Researcher: The target is the archaeal large ribosomal subunit protein eL19: MMSLKAQRRMAAEILKCGENRVYFDPYLIEEIKMAITRDDIRSLIKDGLIKKNYKKGISNYRKNLRHQRKKRGLARGLGKRKGKRTARTPKKEAWMKRIRAQRRELKKLRDRKQITIANYRKLYKNAKGGMFNSVAQMNRYIKEKGLLKRGR

The starting nanobody, numbered sequentially along the chain, is: QVQLQESGGGLVQAGGSLTLSCAVSGLTSRNYDVGWFRQAPGKEREFVAAISLRFGLTYYTDSVKGRFTISRDNAKNTVFLQMNSLKPEDTAVYYCAAGRLGLRRFYLDPDGLDYWGQGTQVTVSS

A model of the two together, with the target as the first chain:
């Protein structure tokens, strides 16, 4: 079968696009076969007989859908968590997050005078030592041990 | 408005010759190709020959190759079909047609041709 590879390549070079974007009118195939030189191809392009197709766009639909789902708190299940917990959140980072949250709460309690300074220091050391896994656990401990001052 | 008018048809003996003419008026661009079709009684219209005015290319159906010649007058809007060595099976109404550039349109998609003449009768007797 007679090939238009040379004509397509020349047209792509002149049009500065990929070969897949070069349009040859199916009814002009015999006429295009006669185009031997680059000047022949330029003439056909100038007259609108060889064209380039519009560039294929990249859809942002799936990107936007994923964004909206994550904004709503979706797409965060176990199927989307492919790595180990420690690969997603390093152990040191996870620990620092927990301890900083506990320390912030203790500072609030101290500043609001809801715990004594002595108890604040004691709880701060206990949190550093890993006694509490969460702020909620720490607050339960404080309540159970009666460390809260009246009136706060 | 575009008009195609055929002429030159008639009665001729087998082995004889005829020249058909297609006068094209109203076309202001060389962006059209011109060709001939024929339709015998009770048969489908068939492609005969076409010429690309811009590229000078010609194409013929196999049954007329070597016998028919399509040409044009460079200074005029007239396309000719020289028919030699005529056979009784060449008897038909001959139509001139014009369409956008692309010779393959004439044999791949004749219904896409924009303009048609009224036809001229060619009768080849035994």

Modeller: Every structure and binding outcome here is computed rather than measured.

Researcher: What does F55H do in the nanobody's CDR2?

Modeller: This candidate is predicted to bind worse. Phe55 rests against the target's Glu31 and Leu44, whereas histidine yields no reliable pose. A smaller, more polar ring may suit that partly greasy surface less well.

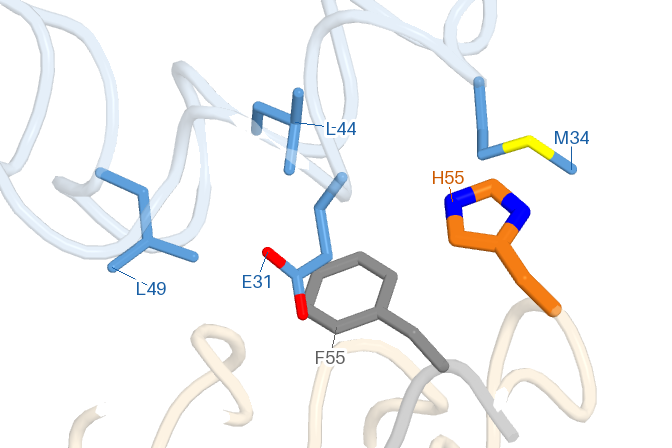
F55H near target Glu31, Met34, Leu44 and Leu49, with the old side chain gray, the new one orange and target residues blue, as in all close-ups. Only one of the repeated predictions is pictured each time, with dashes for its possible hydrogen bonds; the text goes by what most predictions agree on, which may be fewer bonds.

Researcher: And L57R, in the same loop?

Modeller: Predicted affinity falls. Leu57 lies against the target's Glu31 and Met34, and with arginine the complex cannot be placed with confidence. Nearby acids might seem to invite a positive charge, but leucine's nonpolar contact probably matters more. The starting design remains the parent sequence.

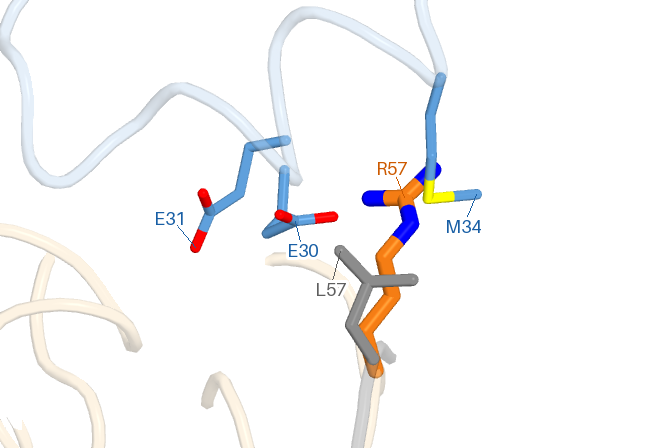
L57R laid onto the earlier pose, beside target Glu30, Glu31 and Met34.

Researcher: What about D33S in CDR1?

Modeller: It is strongly favored by the calculation and becomes the parent sequence. Asp33 puts a negative charge close to the target's Glu31, while neutral serine only grazes that residue, so relief of repulsion is the likely cause.

The interface also rearranges. The binder's Ser29 gains a hydrogen bond to target Asp47, and its Asn31 bonds to the side chain and backbone of target Ser43. In exchange, CDR2 gives up Arg54's salt bridge to Asp47, Phe55's contact with Leu44 and Leu57's with Met34.

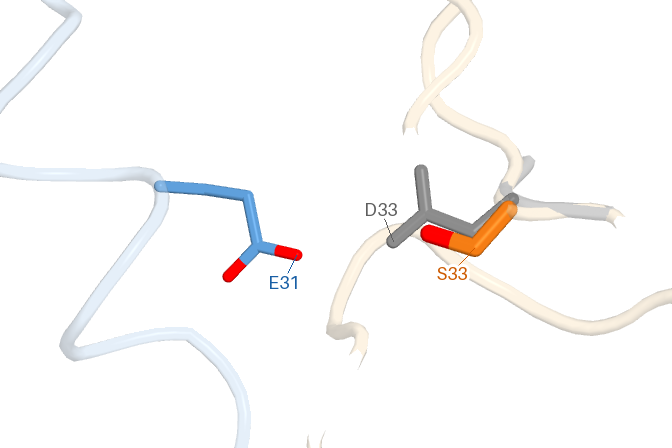
D33S beside target Glu31, with the old binder laid onto the new pose.

Researcher: How does S52F fare in CDR2?

Modeller: The candidate is predicted to bind better, so Phe52 is carried forward. Serine hardly reaches the target's Glu31, but the ring settles against it, plausibly covering the glutamate's nonpolar stem. The binder's Phe55 also picks up target Asp40. Its Arg100 trades a hydrogen bond to the backbone of target Asp47 for packing and a salt bridge with that residue. Arg100 and Leu101 lose contact with target Leu49 and Leu28, respectively.

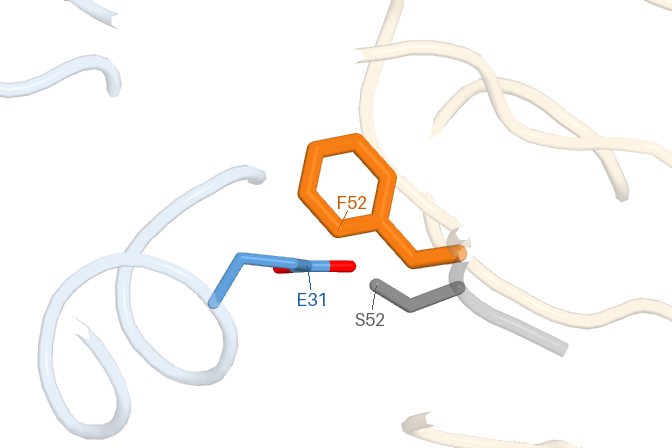
S52F beside target Glu31.

Researcher: What happens with D109F in CDR3?

Modeller: Predicted affinity rises, and this mutation joins the parent sequence. By this stage Asp109 has no consistent partner, whereas phenylalanine leans on the target's Tyr27. The binder's Leu57 also regains target Met34. Both the new contact and the removal of an acid near an acidic surface could contribute.

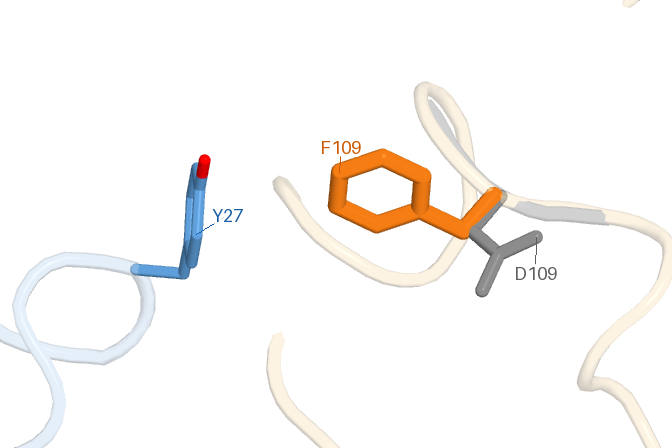
D109F beside target Tyr27.

Researcher: Back in CDR2, what about F55L?

Modeller: The calculation strongly disfavors it. Phe55 now spans the target's Glu31, Met34, Ala35 and Asp40. Leucine keeps only Glu31 and Met34, and the pose moves. Together with the histidine result, this suggests the site needs a side chain that is both broad and nonpolar.

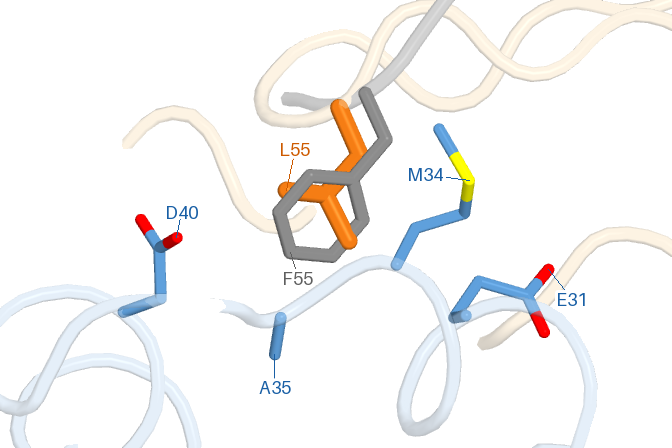
F55L among target Glu31, Met34, Ala35 and Asp40.

Researcher: And G102L in CDR3?

Modeller: This one is predicted to bind much worse. Gly102 skims the target's Leu28 and Glu31, and leucine merely brushes Tyr27 and Leu28. Its neighbors suffer: Leu103 loses its backbone hydrogen bond to target Glu31, and Arg105 loses both its salt bridge to target Asp25 and its contact with Tyr27. The added bulk probably disturbs the loop.

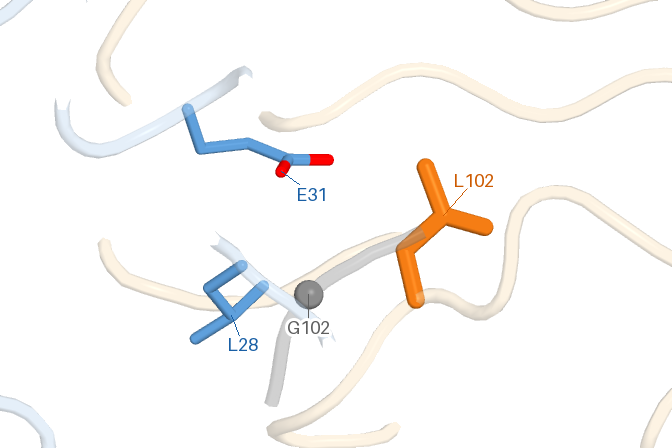
G102L near target Leu28 and Glu31.

Researcher: What does G102I do at the same position?

Modeller: Predicted affinity drops sharply. Glycine's light contact with target Leu28 and Glu31 gives way to a model with no trustworthy pose. Both substitutions fit the idea that the loop needs glycine's small size or backbone freedom, so the parent sequence keeps Gly102.

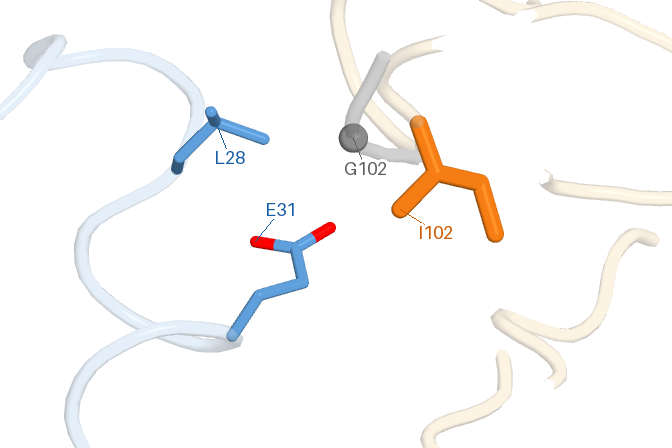
G102I near target Leu28 and Glu31.

Researcher: How about R105I, further along CDR3?

Modeller: It is disfavored by the calculation. Arg105 pairs with the target's Asp25 while lying against Tyr27. Isoleucine retains Tyr27 and meets target Tyr141 in an altered pose, but cannot form the salt bridge. The extra nonpolar contact apparently does not make up for it.

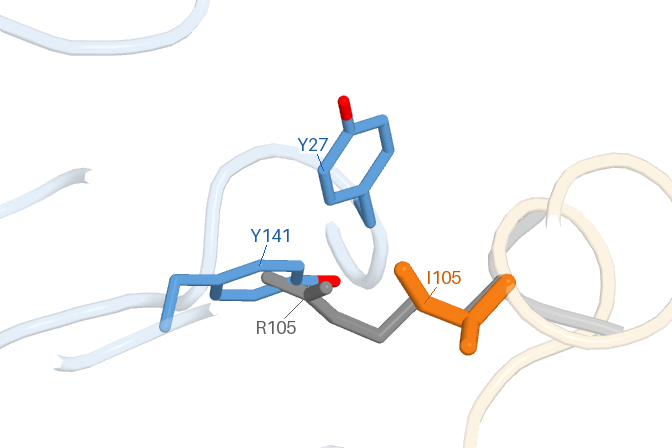
R105I near target Tyr27 and Tyr141, with the old binder laid onto the new pose.

Researcher: What comes of L101R in that loop?

Modeller: Predicted affinity is essentially unchanged. Leucine and arginine each make only glancing contact with the target's Leu49, which may explain why such different chemistry is tolerated. Leu101 stays.

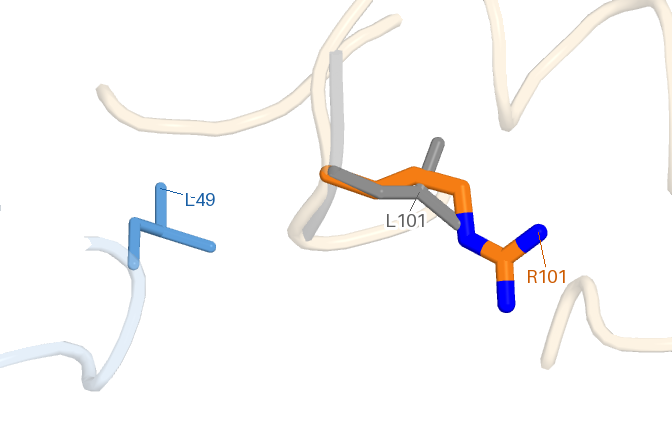
L101R near target Leu49.

Researcher: And F109M, also in CDR3?

Modeller: The candidate is predicted to bind about as well as the parent sequence, which keeps Phe109. Methionine sits against the target's Tyr27 just as phenylalanine does. That points to a preference for a nonpolar side chain over aspartate, with no need for an aromatic ring.

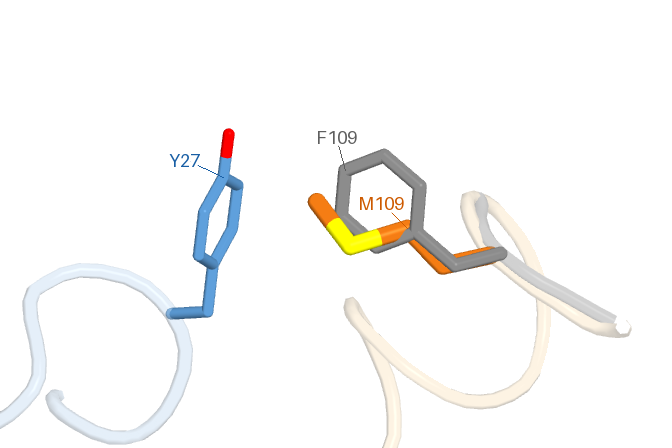
F109M beside target Tyr27.

Researcher: What about R104V in the same loop?

Modeller: The calculation has no real preference, and Arg104 is retained. Both side chains contact the target's Tyr27, although with valine the binder's Leu57 leaves target Glu30 and its Leu108 leaves Tyr27. Unlike Arg105, this arginine has no salt bridge to lose, so its charge seems dispensable.

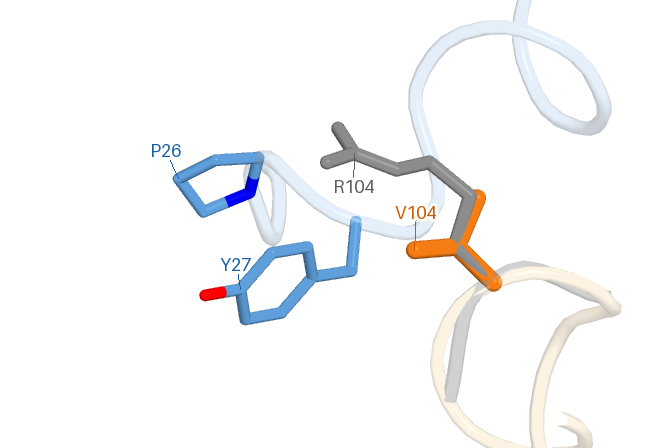
R104V near target Pro26 and Tyr27.

Researcher: How does S29K turn out in CDR1?

Modeller: It is predicted to bind worse. Ser29 hydrogen-bonds to the target's Asp47. Lysine lies against that aspartate and forms a salt bridge, but the binder's Arg100 loses its own bridge there. The two positive side chains may be competing for one partner.

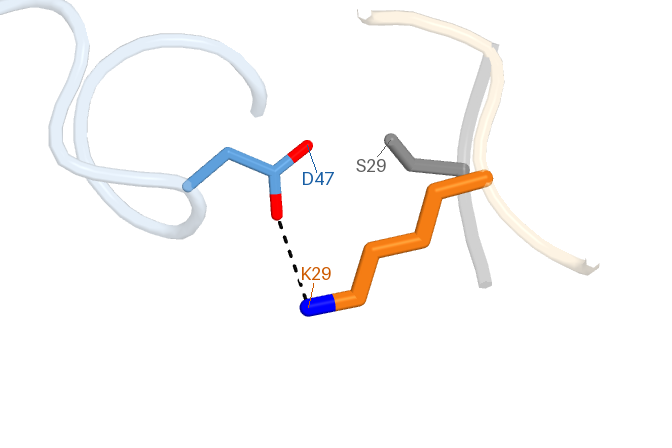
S29K beside target Asp47.

Researcher: And V34I, in CDR1 too?

Modeller: Predicted affinity holds about level, and Val34 stays. Neither valine nor isoleucine has a lasting contact with the target, so the extra carbon probably makes little difference to the interface.

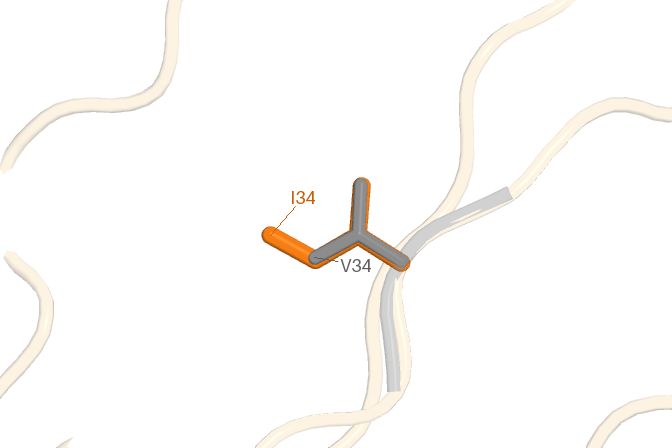
V34I, with no target residue close enough to be drawn.

Researcher: What does L103F do in CDR3?

Modeller: Predicted affinity falls steeply. The backbone hydrogen bond from this position to target Glu31 survives, and the binder's Tyr59 even gains a bond to that glutamate. The contacts do not explain the loss, though the larger ring may be hard to accommodate.

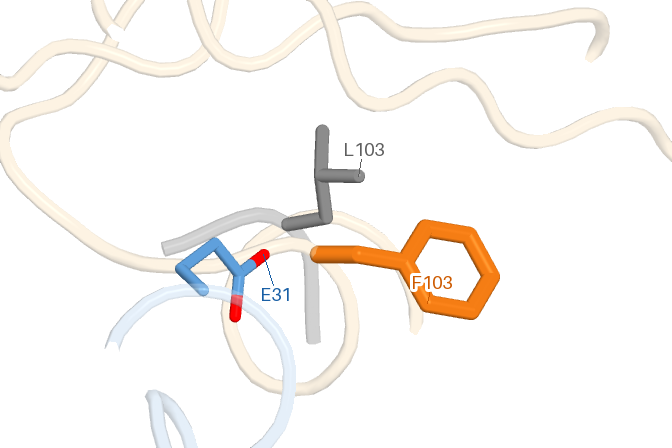
L103F beside target Glu31.

Researcher: What about R54K in CDR2?

Modeller: It is neither favored nor disfavored by the calculation, so Arg54 remains. Arginine forms a salt bridge with the target's Asp40 and a hydrogen bond with Ser43. Lysine keeps only the bridge, and the binder's Asn31 no longer nestles against target Asp47. The charge pair appears to be the more important feature.

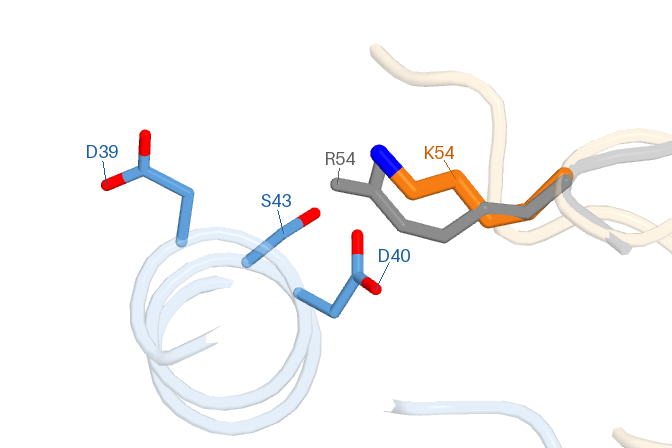
R54K near target Asp39, Asp40 and Ser43.

Researcher: Which design comes out best overall?

Modeller: The one carrying D33S, S52F and D109F. It has a confidently modelled interface and is predicted to bind much better than the start: QVQLQESGGGLVQAGGSLTLSCAVSGLTSRNYSVGWFRQAPGKEREFVAAIFLRFGLTYYTDSVKGRFTISRDNAKNTVFLQMNSLKPEDTAVYYCAAGRLGLRRFYLFPDGLDYWGQGTQVTVSS

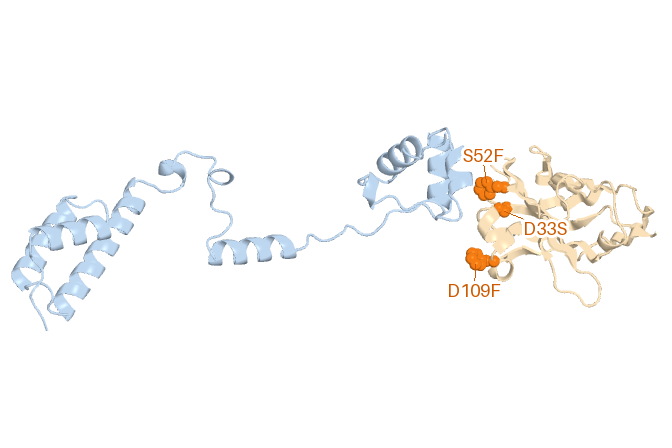
The whole final complex, with the target pale blue, the binder pale orange and the side chains that differ from the start as orange spheres.

Researcher: So what does this target want from a binder?

Modeller: The predictions favor nonpolar cover over the target's helical patch around Glu31 and Met34, supplied by the binder's Phe52, Phe55 and Leu57, along with neutral serine at binder position 33. Target Tyr27, in a loop, is the other hub. It meets the binder's Arg104, Arg105, Leu108 and residue 109, where phenylalanine and methionine serve equally.

Positive charges are favored where they have an acid of their own: binder Arg105 with target Asp25, Arg100 with Asp47, and arginine or lysine at position 54 with Asp40. The binder's Ser29 and Asn31 add hydrogen bonds around target Ser43 and Asp47, and its Leu103 backbone holds Glu31.

The calculation argues against an acid facing target Glu31, lysine at binder position 29, arginine at 57, a smaller side chain at 55, and added bulk at Gly102 or Leu103. Binder positions 34, 101 and 104 tolerate the substitutions tried, with no predicted gain.